# Mutating a nanobody against a Variovorax DUF1799 domain-containing protein

Target sequence: MANGDGPPPFELWPEHQEAFEVFHACRTQWRVVAGAAGAWFQGLDFGAVDVAMRRLGIPRARQREVFLQLQVMEDEGIAVLNV

Starting nanobody (the binder), numbered sequentially along its chain: QVQLVESGGGLVQAGGSLRLSCAASGNLYDINIYGWYRQTPGSQRELVATIVNRGGNYAGNTNYVDSVKGRFTISGDNAKNTVYLQMSSLKPEDTAVYYCNLINFDMYTLERYDYWGQGTQVTVSS

Predicted structure:
């Protein structure tokens, strides 16, 4: 449970719910390396993304759009996690 | 909240060995990174070694500052929520207060939380 003092969770835009589900299903599937600044999040494992989309039932017709939306979320993760 | 307790410091002769422990308690998320840092008076803390814990798997994702490569080994024990720094071939220049750092990542909300231990003194005599 959030303790009430942290920032609010990402508010979901209804049109991005599929991408958010894939993003969260892949939350342990980041490429992360130990480095001189601690850790370095490099991005999501695209093989894991492919598996997540299939297991979550993302329709083929939606997969391109969901993938592009996911990459926006990936960029945000890189920006906030690698500070 | 997470608390870190370091142990294992002390006085050792040059060429000797020590093993530092950092025991973590509290809520750990799926990805967290431990670091050992050291500091001498009047200087900034220096990163010594890091290890990535991904879901209890510590294997293979480590980094070391050049001055300790081949002499220090960082490792983790998921059952004990504990990370170790095995220090061998110790030199007087390794004398410092050693601090455990943990960065706990909530990958669901994209938040990171930093925790530090209180430090443990390592003194290497000539």
């Amino acid at each position: 449970m959030a303790n009430g003092d942290g920032p609010p969770p990402f508010e979901l835009w209804p049109e991005h719910q599929e991408a958010f589900e894939v993003f969260h299903a892949c939350r342990t599937q980041w490429r992360v390396v130990a480095g001189a600044a601690g850790a370095w999040f490099q991005g999501l494992d695209f093989g894991a993304v492919d598996v997540a989309m299939r297991r979550l039932g993302i329709p083929r017709a939606r997969q391109r759009e969901v993938f592009l939306q996911l990459q926006v979320m990936e960029d945000e993760g890189i920006a906030v996690l690698n500070v | 909240q997470v608390q870190l307790v370091e142990s294992g410091g002390g006085l050792v002769q040059a060429g000797g060995s020590l093993r530092l422990s950092c025991a973590a308690s509290g809520n750990l998320y799926d990805i967290n990174i431990y670091g050992w840092y050291r500091q001498t008076p009047g200087s900034q803390r220096e990163l010594v070694a890091t290890i990535v814990n991904r879901g209890g798997n510590y294997a293979g994702n480590t980094n070391y500052v050049d001055s300790v490569k081949g002499r220090f080994t960082i490792s983790g024990d998921n059952a004990k929520n504990t990370v170790y720094l095995q220090m061998s071939s110790l030199k007087p220049e390794d004398t410092a207060v050693y601090y455990c750092n943990l960065i706990n990542f909530d990958m669901y909300t994209l938040e990171r939380y930093d925790y530090w231990g209180q430090g443990t003194q390592v003194t290497v005599s000539s």

All structures here are computed rather than measured, so every effect on binding is a prediction.

## Variant 1

Problem: The reference, meaning the best design so far, is initially the starting nanobody. Its CDR3 residue M107 rests against target R27, W30, F41 and L81. Comment on whether M107->L favours or disfavours binding.

Solution: It is predicted to do neither, so the reference stands. Leucine touches the same residues, and its similar size and hydrophobicity probably make it an adequate substitute.

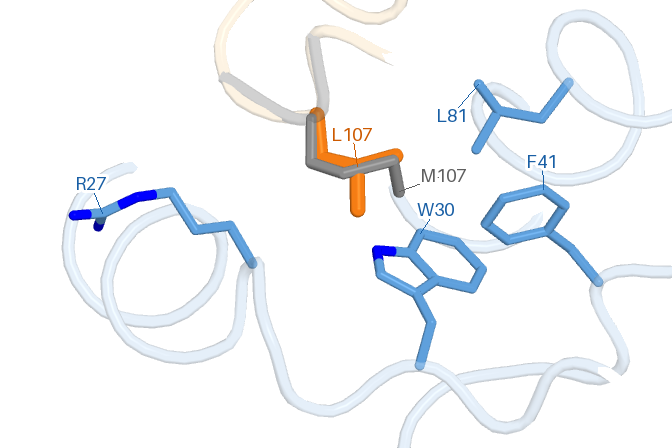
M107->L beside target R27, W30, F41 and L81, with the old side chain gray, the new one orange and target residues blue. Dashes in these pictures mark polar contacts in a single prediction; the discussion ignores those that don't recur across predictions.

## Variant 2

Problem: Binder I33, in CDR1, touches target A39. Does binding get worse or better with I33->Q?

Solution: Most likely neither, by prediction. Glutamine contacts target G38 and A39 and hydrogen-bonds to the A39 backbone. Contacts with target A36 and L81 are lost elsewhere, perhaps cancelling the gain.

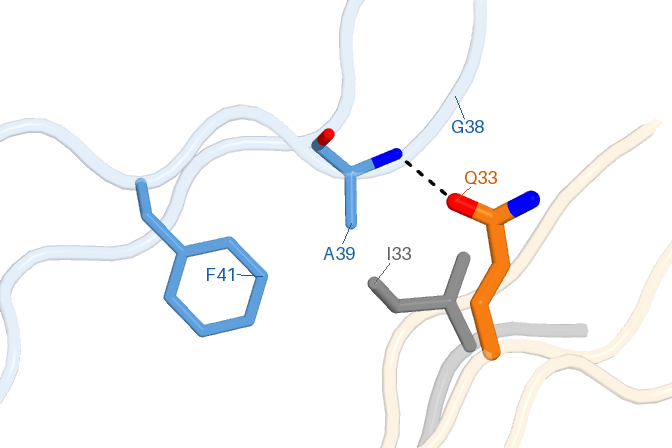
I33->Q with target G38, A39 and F41.

## Variant 3

Problem: Binder M107 sits against target R27, W30, F41 and L81. If the binder carried M107->W, would binding get stronger?

Solution: No, it is predicted to weaken. No reliable pose emerges, so the new contacts are unknown. Since leucine is tolerated, the rigid indole may simply be too bulky.

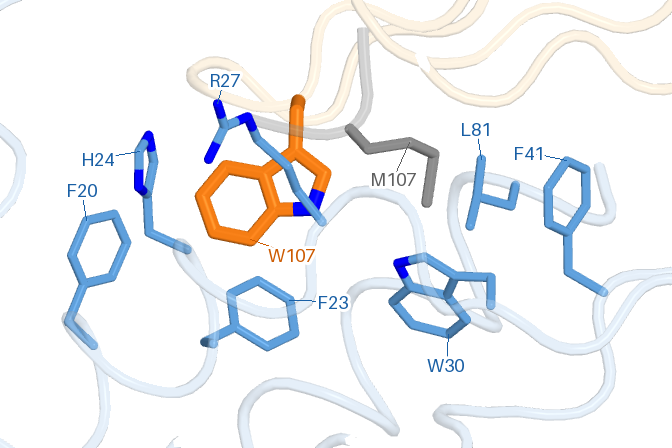
M107->W with target residues including R27, W30, F41 and L81.

## Variant 4

Problem: Binder V52, in CDR2, lies against V32 and A34 on a target strand. Does V52->I weaken or strengthen the association?

Solution: It strengthens the modelled association, and this variant becomes the reference. Isoleucine keeps both contacts and adds target V33. Its extra carbon plausibly covers more of this hydrophobic strand, outweighing a lost hydrogen bond from binder N61 to the target A34 backbone.

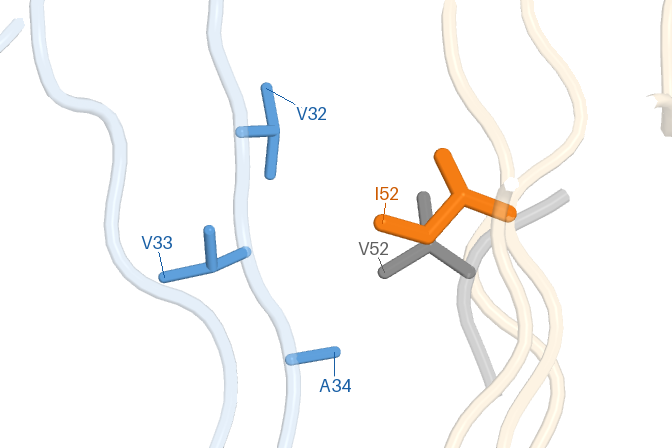
V52->I with target V32, V33 and A34.

## Variant 5

Problem: Binder D30, in CDR1, forms a salt bridge with target R27. Weaker or stronger: the binder with D30->S?

Solution: Weaker, in the prediction. Serine only grazes target R27 and T28. Being short and neutral, it cannot pair with arginine's positive charge, which probably explains the loss.

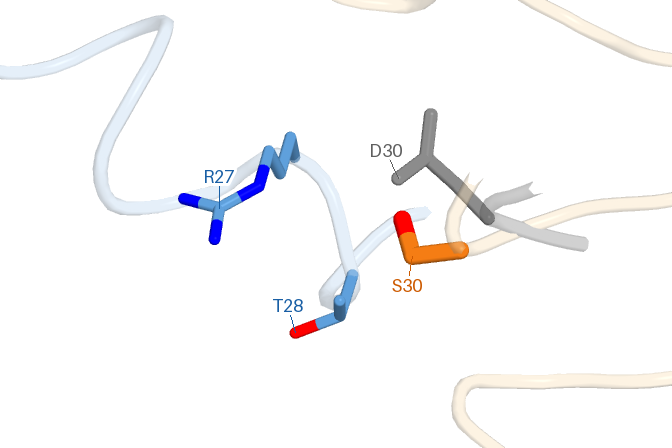
D30->S with target R27 and T28.

## Variant 6

Problem: Binder I52 covers target V32, V33 and A34. After I52->N, does the binder bind more or less avidly?

Solution: Less avidly, the modelling suggests. The binder adopts a different pose, with asparagine hydrogen-bonded to the target W30 backbone. A polar amide seems a poor replacement for hydrocarbon against this strand.

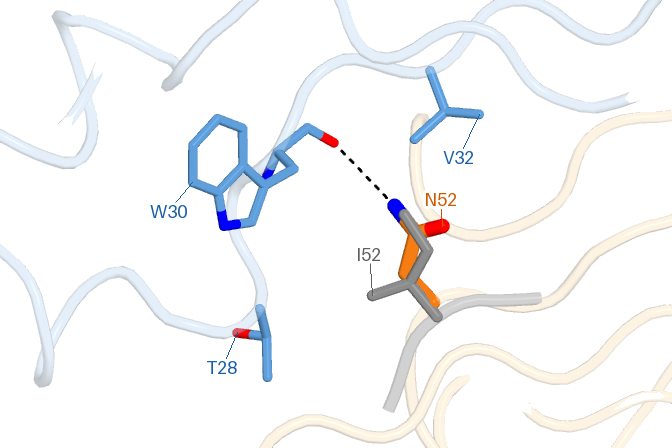
I52->N with target T28, W30 and V32, the old binder laid onto the new pose.

## Variant 7

Problem: Binder I103, in CDR3, has no consistent contact with the target. Comment on whether I103->K favours or disfavours binding.

Solution: It favours predicted binding, and the reference now carries both I52 and K103. Lysine merely brushes target G38 and A39, while binder F105 loses touch with target L81. These contacts do not explain the improvement.

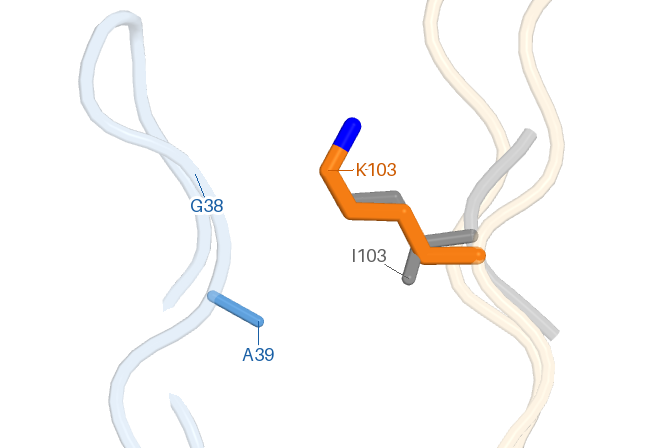
I103->K with target G38 and A39.

## Variant 8

Problem: Binder D30 pairs with the charge of target R27. Does binding get worse or better with D30->L?

Solution: Much worse, as computed. The pose shifts, the salt bridge disappears and leucine makes only glancing contact with target T28. Hydrophobic bulk apparently cannot stand in for the charge.

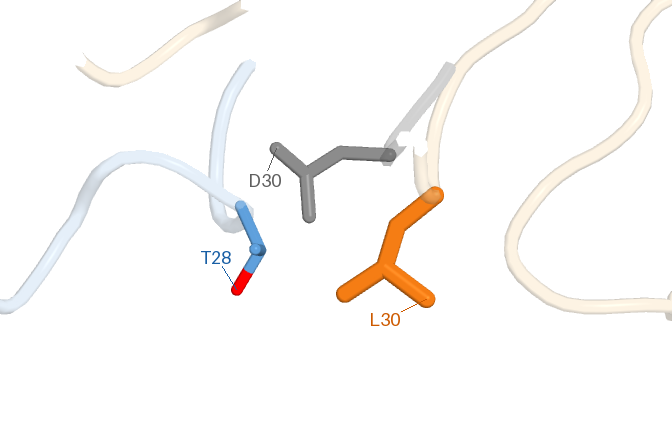
D30->L with target T28, the old binder laid onto the new pose.

## Variant 9

Problem: The reference retains the salt bridge between binder D30 and target R27. If the binder carried D30->N, would binding get stronger?

Solution: No, it is predicted to weaken greatly. Asparagine rests on target T28 and no longer engages R27. It has nearly the shape of aspartate, so this comparison points especially clearly to the negative charge.

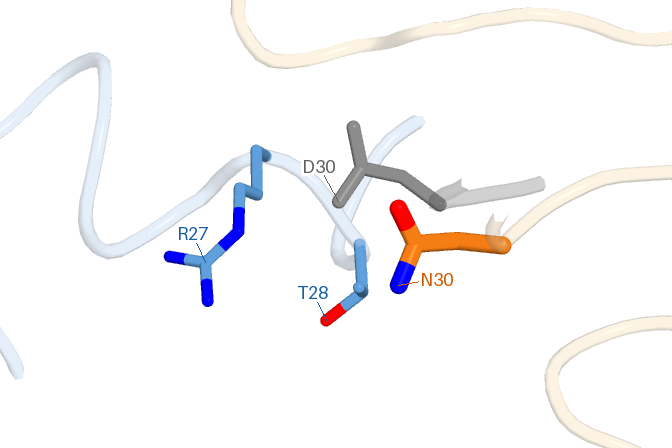
D30->N with target R27 and T28.

## Variant 10

Problem: Binder R54, in CDR2, touches target T28 and hydrogen-bonds to the target W30 backbone. Does R54->Q weaken or strengthen the association?

Solution: It is predicted to strengthen it, and Q54 joins I52 and K103 in the reference. Glutamine keeps both interactions and also nestles against W30. The pose shifts, bringing binder I31 to target L81 and binder I33 to target F41, while binder L47 loses its contacts. A shorter, neutral side chain may allow a closer fit.

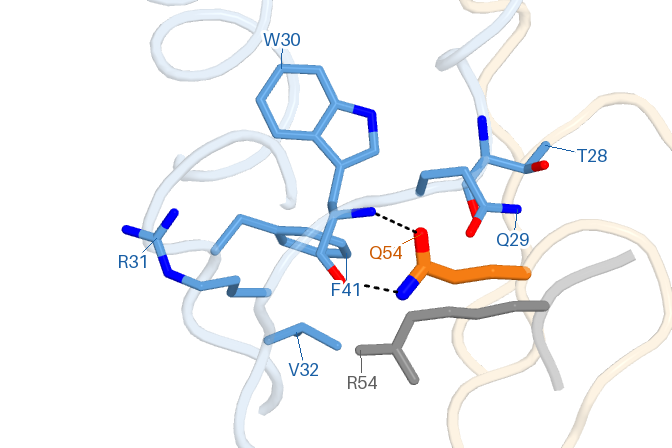
R54->Q with target residues including T28, Q29 and W30.

## Variant 11

Problem: Binder R112, in CDR3, leans on V83 at the end of the target sequence. Weaker or stronger: the binder with R112->K?

Solution: Weaker, by prediction. Lysine hydrogen-bonds to the V83 backbone instead of packing against that residue, and contacts with target V80 and L81 are lost elsewhere. Positive charge alone seems insufficient, so arginine's broad, flat tip may matter.

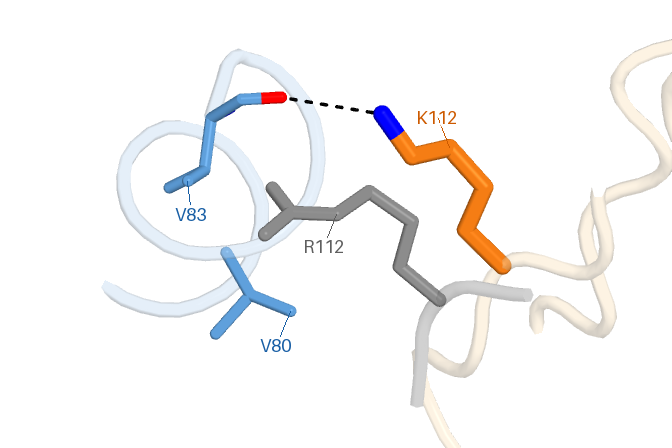
R112->K with target V80 and V83.

## Variant 12

Problem: Binder Y108, in CDR3, contacts H24 on a target helix. After Y108->P, does the binder bind more or less avidly?

Solution: Apparently neither; predicted binding looks unchanged, and the reference keeps tyrosine. Proline touches target H24 and R27, suggesting that an aromatic ring is dispensable here.

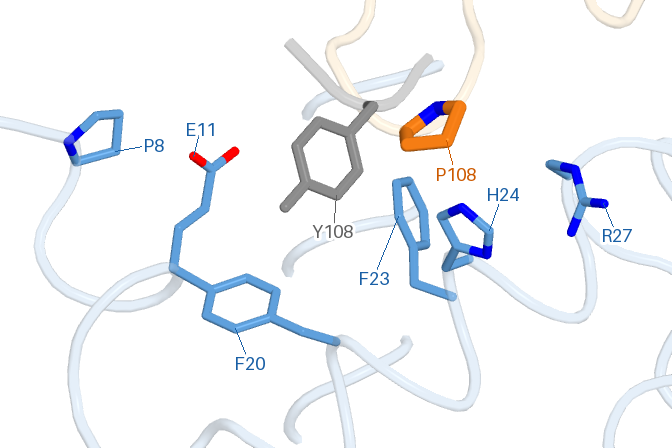
Y108->P with target residues including F23, H24 and R27.

## Variant 13

Problem: Binder G55, in CDR2, makes only faint contact with target T28. Comment on whether G55->A favours or disfavours binding.

Solution: It disfavours binding in the model. Alanine settles against T28, and binder Q54 gains a hydrogen bond to the target Q29 backbone, so the contacts do not account for the loss. The loop may need glycine's backbone freedom.

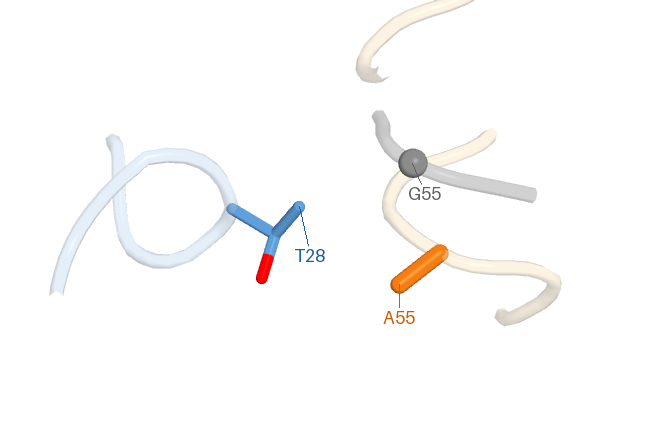
G55->A with target T28.

## Variant 14

Problem: Binder F105, in CDR3, lies on V80 and L81 of a target helix. Does binding get worse or better with F105->I?

Solution: Most likely neither, as modelled, so the reference keeps F105. Isoleucine retains only L81. New hydrogen bonds, from binder Y108 to target R27 and from binder R112 to the target L81 backbone, may offset the smaller hydrophobic contact.

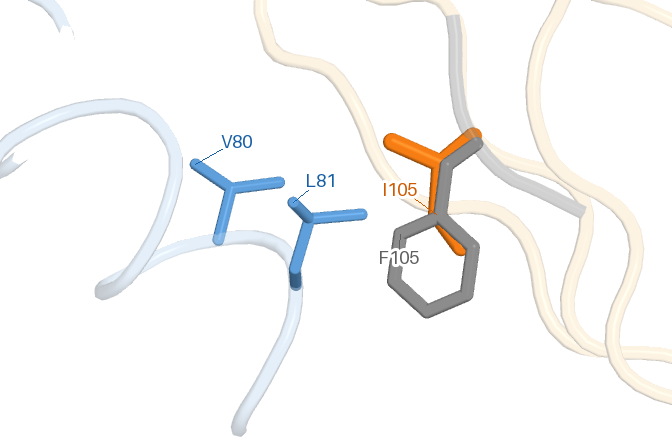
F105->I with target V80 and L81.

## Variant 15

Problem: Binder R112 rests against target V83. If the binder carried R112->E, would binding get stronger?

Solution: No, it is expected to weaken. Glutamate finds no lasting contact, and the binder again loses contacts with target V80 and L81. Since lysine also does worse, the cause may be the loss of arginine's packing as much as the reversed charge.

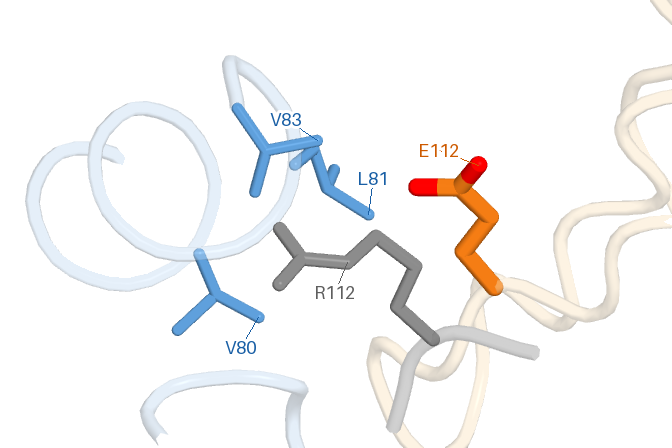
R112->E with target V80, L81 and V83.

## Variant 16

Problem: In the present reference, binder D30 touches target T28 and forms its salt bridge with target R27. Does D30->S weaken or strengthen the association in this setting?

Solution: It sharply weakens the predicted association. Serine again scarcely reaches either residue. The mutations carried forward apparently do not lessen the need for the salt bridge.

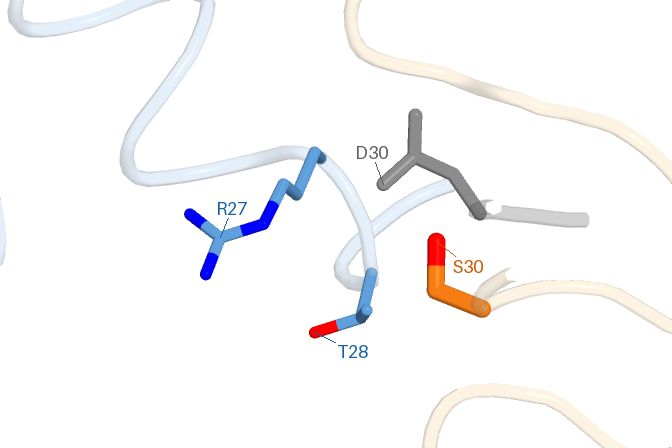
D30->S with target R27 and T28.

## Variant 17

Problem: Binder Q54 contacts target T28 and W30 and hydrogen-bonds to the W30 backbone. Weaker or stronger: the binder with Q54->I?

Solution: Weaker, according to the modelling. Isoleucine keeps T28 but loses both interactions with W30. A branched, nonpolar side chain probably fits poorly beside this exposed target backbone.

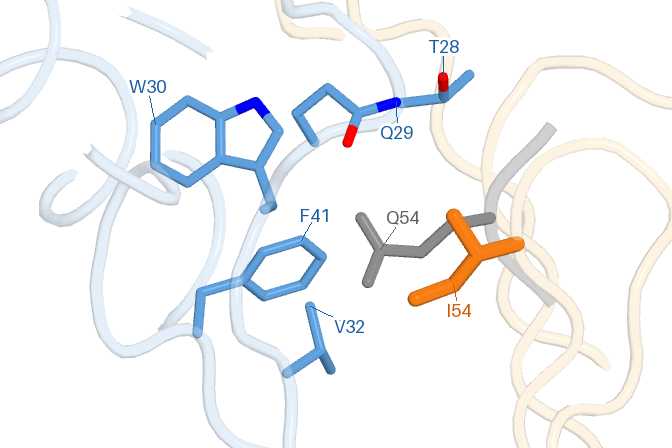
Q54->I with target residues including T28 and W30.

## Variant 18

Problem: Binder Q54 combines packing on target T28 and W30 with a hydrogen bond to the W30 backbone. After Q54->K, does the binder bind more or less avidly?

Solution: Less avidly, the prediction suggests. Lysine keeps the hydrogen bond but loses the packing. Both lysine and arginine fall short of glutamine, perhaps because long, positive side chains sit less snugly here.

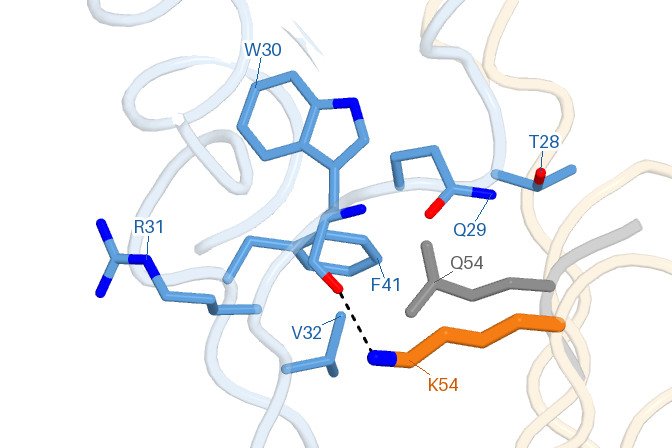
Q54->K with target residues including T28, W30 and R31.

## Variant 19

Problem: Binder L110, in CDR3, touches target F10, F23 and E76. Comment on whether L110->K favours or disfavours binding.

Solution: It disfavours predicted binding. Lysine forms a salt bridge with E76 and touches target V80, but leaves both phenylalanines. The new charge pair probably fails to repay the lost hydrophobic burial.

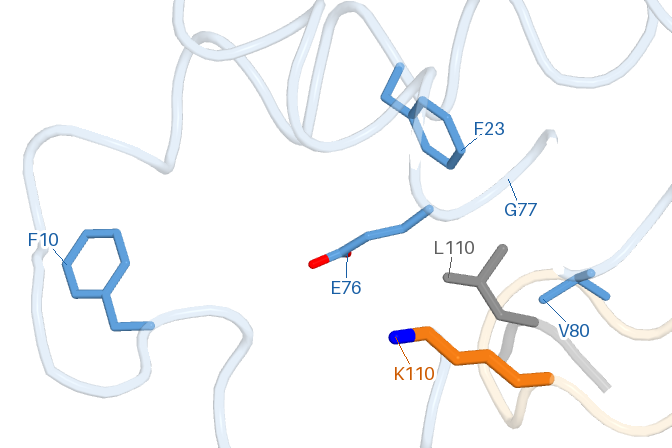
L110->K with target F10, F23, E76 and V80.

## What this target wants

The best design overall is variant 10, carrying V52->I, I103->K and R54->Q. Its interface is modelled with confidence, and its predicted binding is far better than that of the starting nanobody.

Final sequence: QVQLVESGGGLVQAGGSLRLSCAASGNLYDINIYGWYRQTPGSQRELVATIINQGGNYAGNTNYVDSVKGRFTISGDNAKNTVYLQMSSLKPEDTAVYYCNLKNFDMYTLERYDYWGQGTQVTVSS

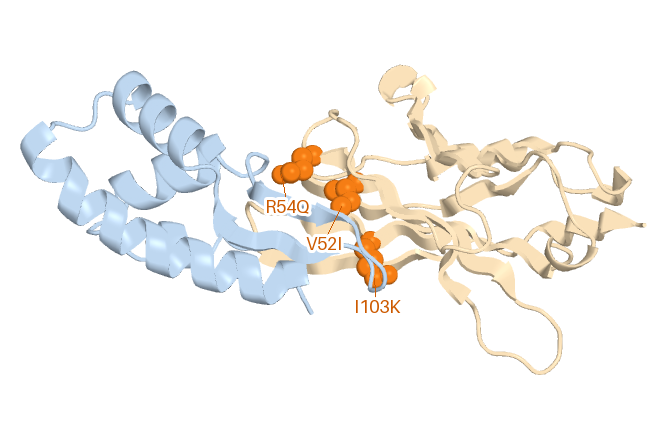
The final complex, with the target pale blue, the binder pale orange and side chains that differ from the start as orange spheres.

Above all, the predictions favour a negative charge at binder position 30, facing target R27. In CDR2, they favour isoleucine at 52 against the target's hydrophobic strand, neutral glutamine at 54 against target T28 and W30, and glycine at 55.

In CDR3, they favour a medium-sized hydrophobic residue at 107 beside target W30 and L81, leucine at 110 against target F10 and F23, and arginine at 112 against target V83. Lysine at 103 helps for unclear reasons. Binder positions 33, 105 and 108 each tolerate the one substitution tried.

The changes to avoid, on these predictions, are removing the charge at 30, placing a polar amide at 52, using a positive or branched nonpolar residue at 54, enlarging 55 or 107, replacing arginine at 112, and trading hydrophobic packing at 110 for a salt bridge.